# A two-helix minibinder against a diatom's replication factor A protein 3

A tyrosine one place from the end of the chain marks this site on replication factor A protein 3 from Ditylum brightwellii. Its ring lies between two phenylalanines, beside a glutamate and a lysine, and offers both a greasy face and a hydroxyl for hydrogen bonding.

Target sequence: MSQQQEDGEYPRLNSKMIQTDHSHIGSIISVIGSVVSNDGSVVTLRCADGGNARIAVDPSFDTQAGSVVEIVGLLESDRSVQHFVTREIGSDFDMEVYNSMLVDVHHNPKFAEYF

The binder has 69 residues and two helices. Starting sequence: SEERRRKIRANIKRLERKLEKLDRDFDEVKEELREEGGDPSEEEHLNKVQEVFRKLFRQRIAHLRKLLQ

Predicted structure:
Amino acid sequence: MSQQQEDGEYPRLNSKMIQTDHSHIGSIISVIGSVVSNDGSVVTLRCADGGNARIAVDPSFDTQAGSVVEIVGLLESDRSVQHFVTREIGSDFDMEVYNSMLVDVHHNPKFAEYF
Amino acid sequence: SEERRRKIRANIKRLERKLEKLDRDFDEVKEELREEGGDPSEEEHLNKVQEVFRKLFRQRIAHLRKLLQ
Repeated sequence: MSQQQEDGEYPRLNSKMIQTDHSHIGSIISVIGSVVSNDGSVVTLRCADGGNARIAVDPSFDTQAGSVVEIVGLLESDRSVQHFVTREIGSDFDMEVYNSMLVDVHHNPKFAEYF
Repeated sequence: SEERRRKIRANIKRLERKLEKLDRDFDEVKEELREEGGDPSEEEHLNKVQEVFRKLFRQRIAHLRKLLQ
């Protein structure tokens, strides 16, 4: 995919939002989580809320299990995410605090641009 | 290419400005919380949130800087 998608900011979703949000189907989203497994075509990502997301990848995807990453990709109608970009985050990332922002705090207008 | 490098430099500057704005935005919200007599645990939570976003912006900036090397 293009460098424009590498550079963009996209709506941030956790696993519950991926499974239930109708408004982002067909849109590019961002999801942060730890890589659980990769079977060569599907990566299972453990998201910040503790649920799983399915990331459709091509064989060149090489992020190892246990890595905390941000995935930018297309939310499909089957609730999988078609991979475009991986951004490395690091293992010391506070998932619980991040998820609290997705759920509770993002309604403050001052913080809207960060989500 | 030269155009790609220009875009990367522009993106770094954009992210640096967002980092500065983030700090200002959080300072304003914390001051409002103090004026309203807010619970110290709420400010502590905001500090943790701020640090999460700082890490995300800093990681992006570091990555982009490596591409220019």

Every structure and outcome here comes from a computer model, and none from a laboratory measurement.

That tyrosine is the target's Tyr114, and both binder helices reach it. The first helix lays Leu22 against it, with Phe26 and Val29 against the target's Phe111. The second sets Val49, Val52, Phe53 and Leu56 along a hydrophobic stretch that includes the target's Phe93, Val97, Tyr98 and Met101. Salt bridges line the rim. Each step is made on the running best and compared with it, beginning with the starting design.

## Step 1: Lys18 to Met

Changing the binder's Lys18 to Met is predicted to be harmless, with no gain. This first-helix lysine only grazes the target's Glu9, Glu113 and Tyr114, whereas methionine rests against Glu9 and Tyr114. The closer fit may be offset by losing a positive charge near two acids. The change is not kept.

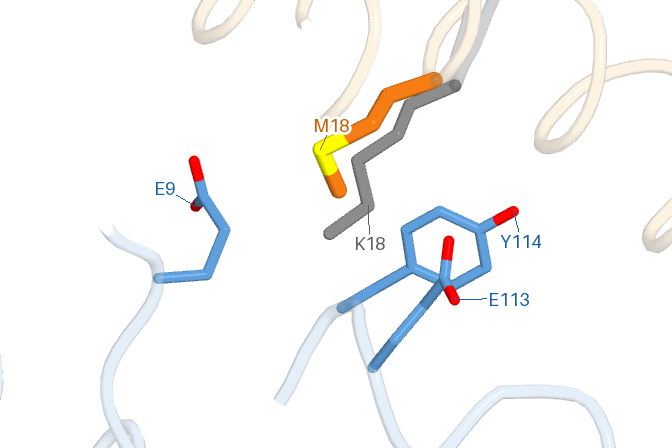
Lys18 to Met near Glu9, Glu113 and Tyr114, with the old side chain gray, the new one orange and the target's residues blue. Here and below, any dashes link polar atoms that lie close in one sampled model; only those that persist from model to model count as bonds in the text.

## Step 2: Leu56 to Asn

With Asn in place of Leu56, the binder is predicted to bind worse. In the second helix, leucine fits against the target's Ile32, Phe93 and Tyr98. Asparagine gives up all three for a hydrogen bond to the target's Glu70, and the binder's neighboring Lys55 comes away from Ile89 and Phe93. One polar bond apparently cannot repay the lost hydrophobic contact, and leucine stays.

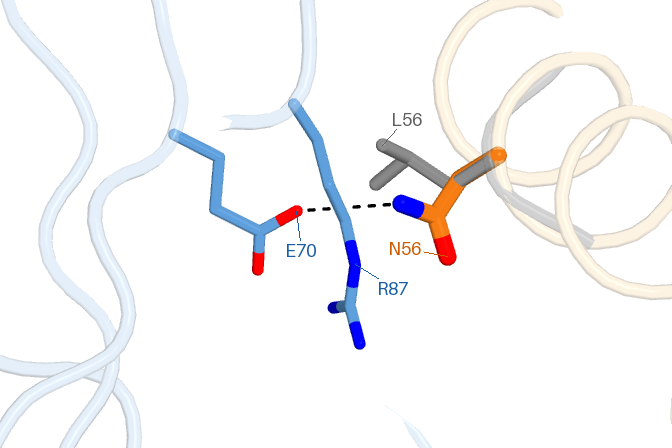
Leu56 to Asn with the target's Glu70 and Arg87, the old binder laid onto the new pose.

## Step 3: Asn11 to Lys and Lys21 to Glu

Together, Asn11 to Lys and Lys21 to Glu leave predicted binding about where it was. Position 11 of the first helix merely brushes the target, at Asp7 before and Gly8 after. Lys21 has a salt bridge to the target's Glu113, while Glu21 puts a like charge there and forms a backbone hydrogen bond with Tyr114. Tolerance of this reversal suggests that the bridge is dispensable, though the two changes are not separated. Neither is kept.

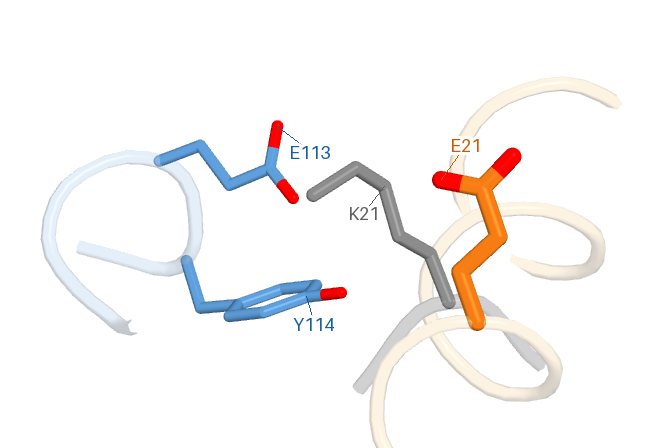
Lys21 to Glu beside the target's Glu113 and Tyr114.

## Step 4: Val52 to Tyr

Val52 to Tyr makes the binder far less likely to bind, by the model. Valine sits in the middle of the second helix's binding face, among the target's Phe93, Val97 and Tyr98. With tyrosine, the model finds no reliable placement for the binder, so there are no new contacts to interpret. The likely cause is a ring too large for the space. Valine stays.

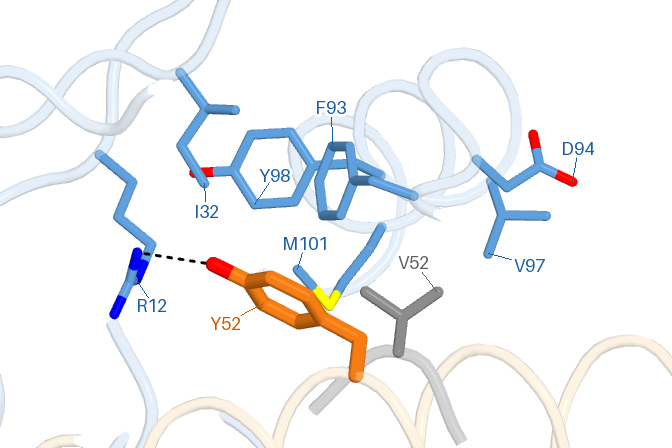
Val52 to Tyr among target residues including Phe93, Val97, Tyr98 and Met101.

## Step 5: Leu56 to Phe

The predicted effect of Leu56 to Phe is negative. The ring still touches the target's Ile32 and reaches Arg12, but it loses leucine's contacts with Phe93 and Tyr98. The binder's Val52 also parts from Val97 and Tyr98. Since polar asparagine and hydrophobic phenylalanine both fare worse, the position seems to need leucine's shape as well as its greasiness. The change is dropped.

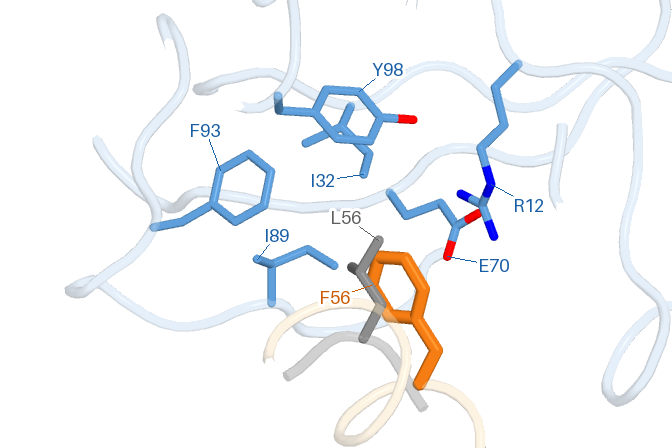
Leu56 to Phe with the target's Arg12, Ile32, Phe93 and Tyr98.

## Step 6: Glu32 to Gln

The binder's Glu32 to Gln scores level with the running best. The first-helix glutamate is just within reach of the target's Lys110, and glutamine makes no lasting contact. Such a loose pairing of charges, probably open to water, appears to be worth little. The running best is unchanged.

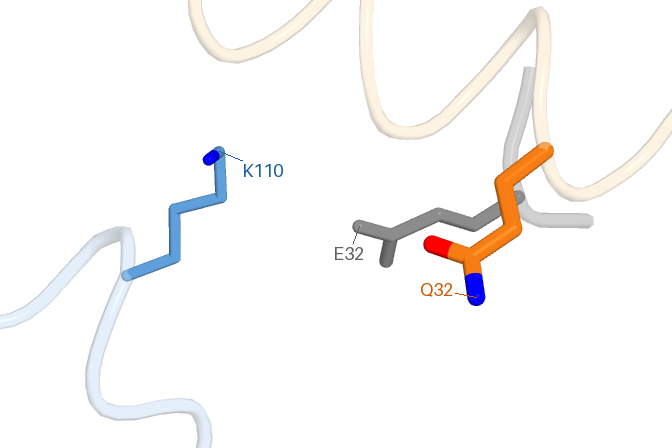
Glu32 to Gln near the target's Lys110.

## Step 7: Glu28 to Leu and Glu32 to Met

Replacing both Glu28 with Leu and Glu32 with Met has a neutral predicted effect. The binder loses Glu28's salt bridge and Glu32's faint contact with the target's Lys110, and neither new side chain settles on the target. Nearby contacts rearrange, as the binder's Phe26 gains Tyr114 and Val29 loses Phe111. The bridge looks expendable, and the added hydrophobic groups find nothing to cover. Both glutamates remain.

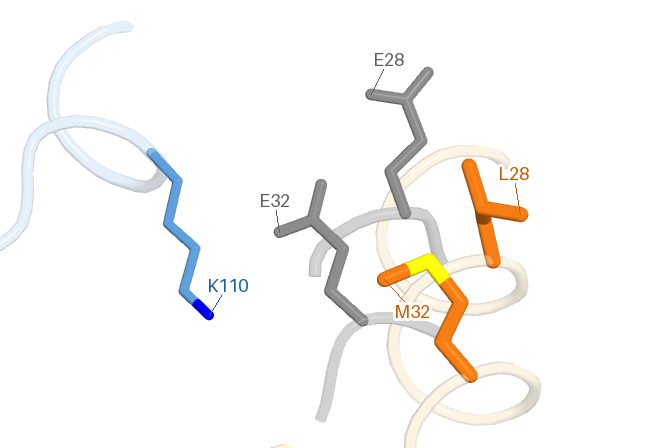
Glu28 to Leu and Glu32 to Met near the target's Lys110.

## Step 8: Val49 to Ile

Val49 to Ile is predicted to bind neither better nor worse. From the second helix, valine touches the target's Val97 and Met101, while isoleucine touches only Met101. The extra carbon is accommodated but reaches no new partner, which may explain the tie. The change is not adopted.

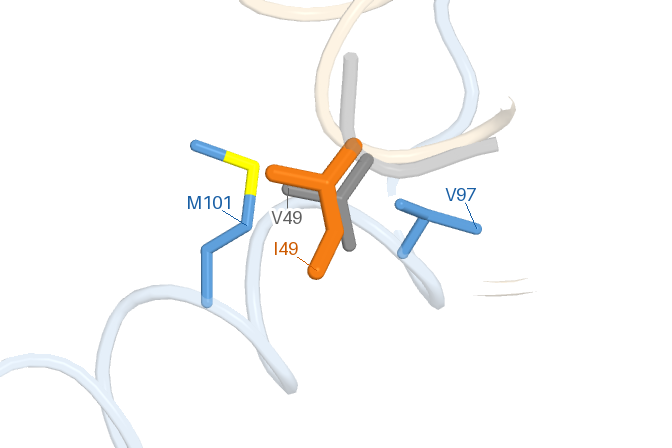
Val49 to Ile beside the target's Val97 and Met101.

## Step 9: Asn11 to Glu

By the model, Asn11 to Glu leaves the binder about as likely to bind. Both side chains only skim the target's Asp7, presumably too loosely for the added negative charge to matter. Asparagine stays.

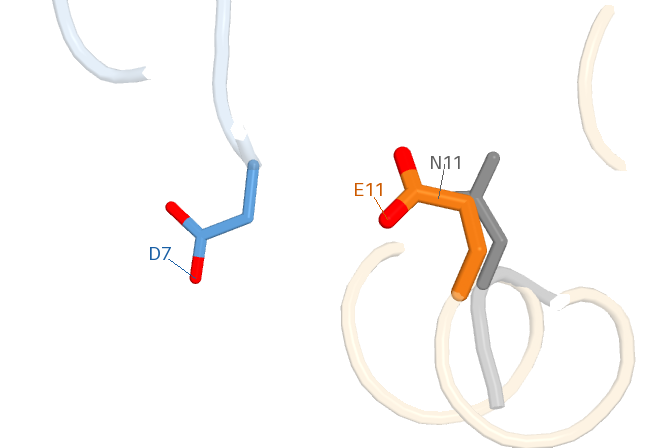
Asn11 to Glu near the target's Asp7.

## Step 10: Val52 to Asp

Val52 to Asp is predicted to be harmful. Aspartate keeps contact with the target's Val97 and meets Met101, but loses the rings of Phe93 and Tyr98. The whole binder shifts, and its Lys21 no longer pairs with Glu113. A carboxylate is costly to strip of water, and these neighbors offer no countercharge. Taken with the tyrosine result, this suggests that position 52 needs to be both compact and nonpolar. Valine is retained.

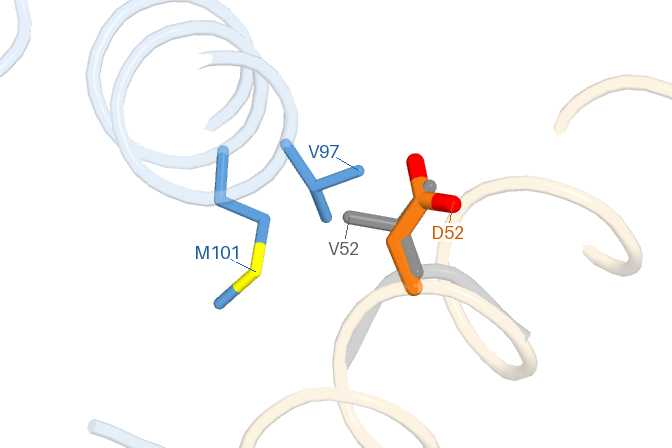
Val52 to Asp with the target's Val97 and Met101, the old binder laid onto the new pose.

## Step 11: Lys7 to Asp

Changing the binder's Lys7 to Asp makes no appreciable difference to predicted binding. Early in the first helix, lysine has no stable partner on the target, and aspartate only brushes Gln3. The position seems too peripheral for its charge to count, and the change is not kept.

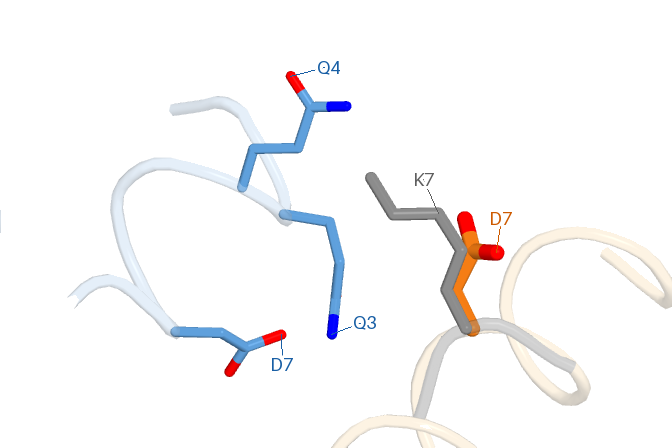
Lys7 to Asp near the target's Gln3, Gln4 and Asp7.

## Step 12: Glu28 to Tyr

Glu28 to Tyr scores about even with the running best. The salt bridge to the target's Lys110 disappears, and the ring finds no lasting contact. Elsewhere, the binder's Arg4 gains a bridge to Asp7 while Val29 leaves Phe111. As in step 7, position 28 appears to contribute little. The starting design is still the running best.

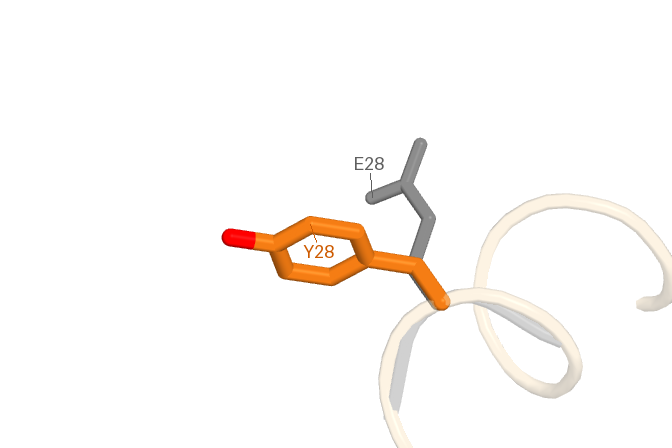
Glu28 to Tyr, the old binder laid onto the new pose, with no target residue near enough to draw.

## Step 13: Phe53 to Leu and His63 to Tyr

With Phe53 changed to Leu and His63 to Tyr, the binder is predicted to bind better. Leu53 keeps the same target partners as phenylalanine: Met101, Tyr114 and Phe115. Farther along the second helix, histidine hardly reaches the target's Glu6, whereas tyrosine hydrogen-bonds to it and lies against Glu6, Val85 and Arg87. The binder's Lys21 also gains a hydrogen bond to Tyr114.

The tyrosine's wider footprint is a plausible source of the gain, but leucine may also fit its pocket better, and neither change is tested alone. Both enter the new running best.

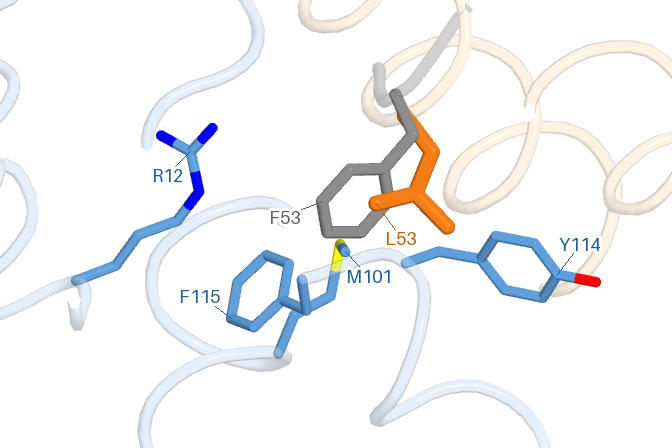
Phe53 to Leu with the target's Arg12, Met101, Tyr114 and Phe115.

## Step 14: Leu64 to Ala

Trimming Leu64 to Ala is predicted to be harmless. Late in the second helix, leucine only grazes the target's Glu6 and Asp7, and alanine makes no regular contact. There seems to be little to lose at this acidic edge. With no gain either, leucine stays.

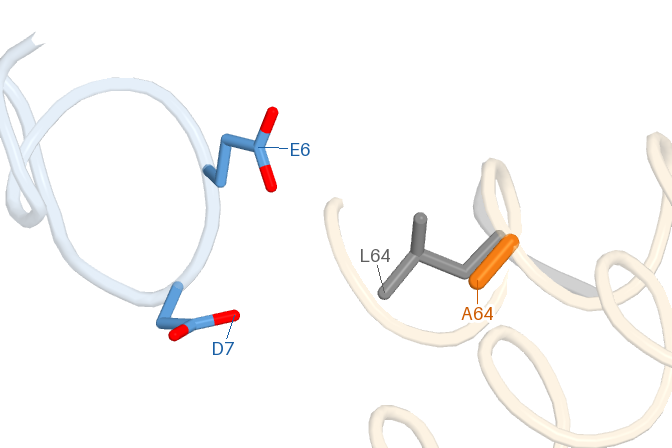
Leu64 to Ala near the target's Glu6 and Asp7.

## Step 15: Arg60 to Glu and Tyr63 to Glu

Arg60 to Glu combined with Tyr63 to Glu scores below the running best. Arginine sits near the like charges of the target's Arg12 and Arg87, but it also forms a salt bridge with Glu70 and a hydrogen bond to the Gly8 backbone. Glu60 exchanges these bonds for a bridge to Arg87. Glu63 touches Arg87 but loses tyrosine's contacts with Glu6 and Val85.

Matching one target charge apparently does not make up for the lost network, though either change could be responsible. Both are discarded.

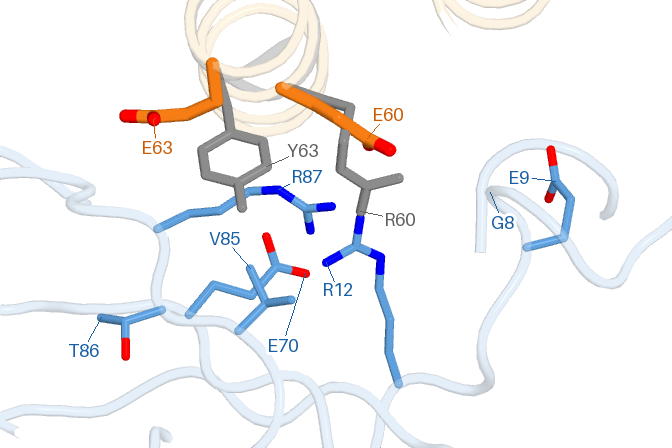
Arg60 to Glu and Tyr63 to Glu among target residues including Gly8, Arg12, Glu70, Val85 and Arg87.

## Step 16: Leu53 to Met

Leu53 to Met leaves the binder less likely to bind, by the model. Methionine touches the same target residues, Met101, Tyr114 and Phe115, so the local contacts do not explain the drop. Hydrogen bonds from the binder's Lys21, Arg60 and Tyr63 are lost, which may mean that the more flexible side chain seats the helices less well. Leucine stays.

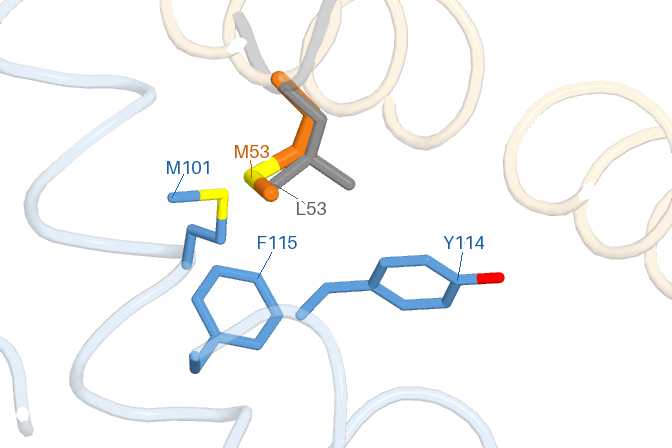
Leu53 to Met against the target's Met101, Tyr114 and Phe115.

## Step 17: Val49 to Met

The predicted effect of Val49 to Met is positive. In the running best, valine touches only the target's Met101. Methionine keeps that contact and extends to Phe111. Isoleucine gave no gain in the earlier background, so the reach of an unbranched chain probably matters more than a little added bulk. The binder's Tyr63 loses its hydrogen bond and contact with Glu6, which suggests that this bond is not essential. Met49 joins the running best.

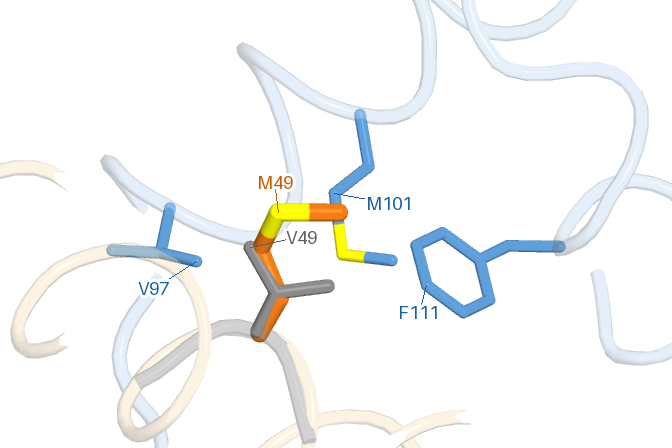
Val49 to Met with the target's Val97, Met101 and Phe111.

## Step 18: Asn11 to Glu

In this background, Asn11 to Glu is predicted to be neither helpful nor harmful. Asparagine lightly brushes the target's Glu6 and Asp7, while glutamate comes near the like charge of Glu9. Any repulsion seems weak, in keeping with the earlier ties at this position. The change is not kept.

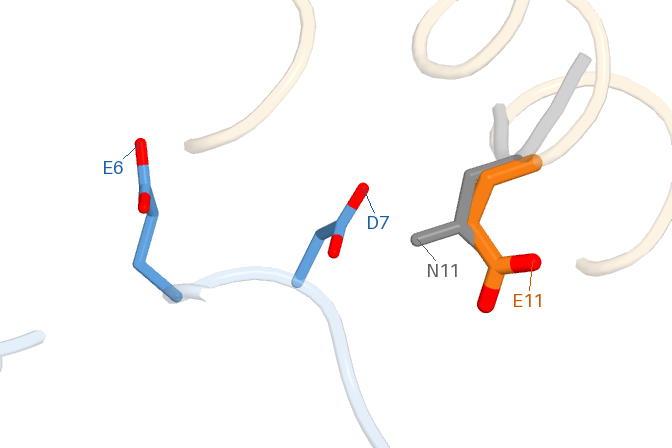
Asn11 to Glu near the target's Glu6 and Asp7.

## Step 19: Gln59 to Ala

Gln59 to Ala is predicted to be helpful. The second-helix glutamine lies against the target's Ile89 and hydrogen-bonds to its backbone, and alanine keeps only the nonpolar contact. The binder's Lys21 and Leu22 also lose backbone hydrogen bonds with Tyr114, and Glu28 loses its bridge to Lys110. These losses do not explain the gain. Alanine favors helices and may let this one sit more comfortably against Ile89, but that is an inference. The change is carried forward.

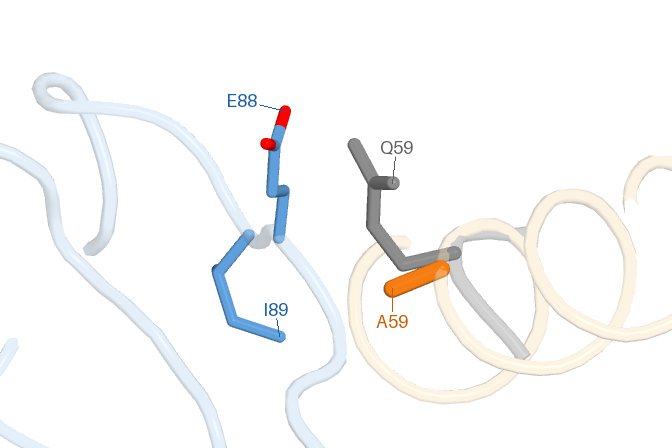
Gln59 to Ala beside the target's Glu88 and Ile89.

## The resulting design

The best design overall carries Val49 to Met, Phe53 to Leu, Gln59 to Ala and His63 to Tyr, all in the second helix. It is predicted to bind far better than the start, and the model is confident of its interface.

Final sequence: SEERRRKIRANIKRLERKLEKLDRDFDEVKEELREEGGDPSEEEHLNKMQEVLRKLFRARIAYLRKLLQ

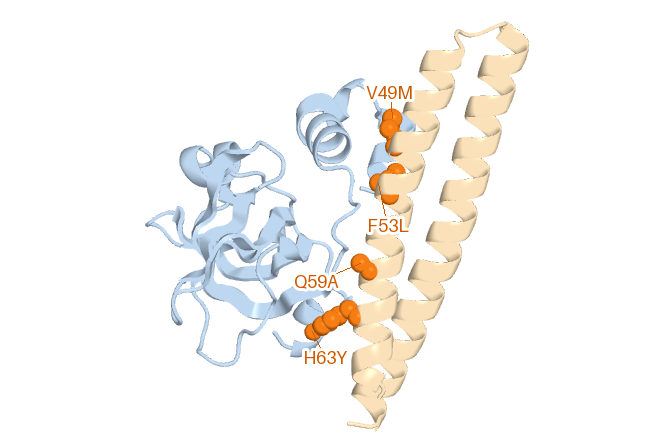
The whole final complex, with the target pale blue, the binder pale orange and the side chains that differ from the start as orange spheres.

## What this target wants from a binder

The predictions favor a closely fitted hydrophobic face on the second helix. Binder position 52 does best with compact, nonpolar valine against the target's Phe93, Val97 and Tyr98, and position 56 with leucine against Phe93 and Tyr98. Leucine also suits position 53, where methionine does worse against Met101, Tyr114 and Phe115. Position 49 rewards methionine's length, which spans from Met101 to Phe111 or, in the final model, Asn108.

Beyond this core, the predictions favor alanine at 59 against the target's Ile89. They also support keeping Arg60 with Tyr63 by Arg87, although those two are only replaced as a pair. On the first helix, Leu22, Phe26 and Val29 cover the target's Tyr114 and Phe111, but their importance is untested.

The changes to avoid, by the model, are aromatic rings or polar groups at 52 and 56, and glutamates at 60 and 63 together. The changes tried at rim positions 7, 11, 18, 21, 28, 32 and 64 make little predicted difference, even when they break a salt bridge. On this target, the predictions depend more on the fit of the core side chains than on the charges around its edge.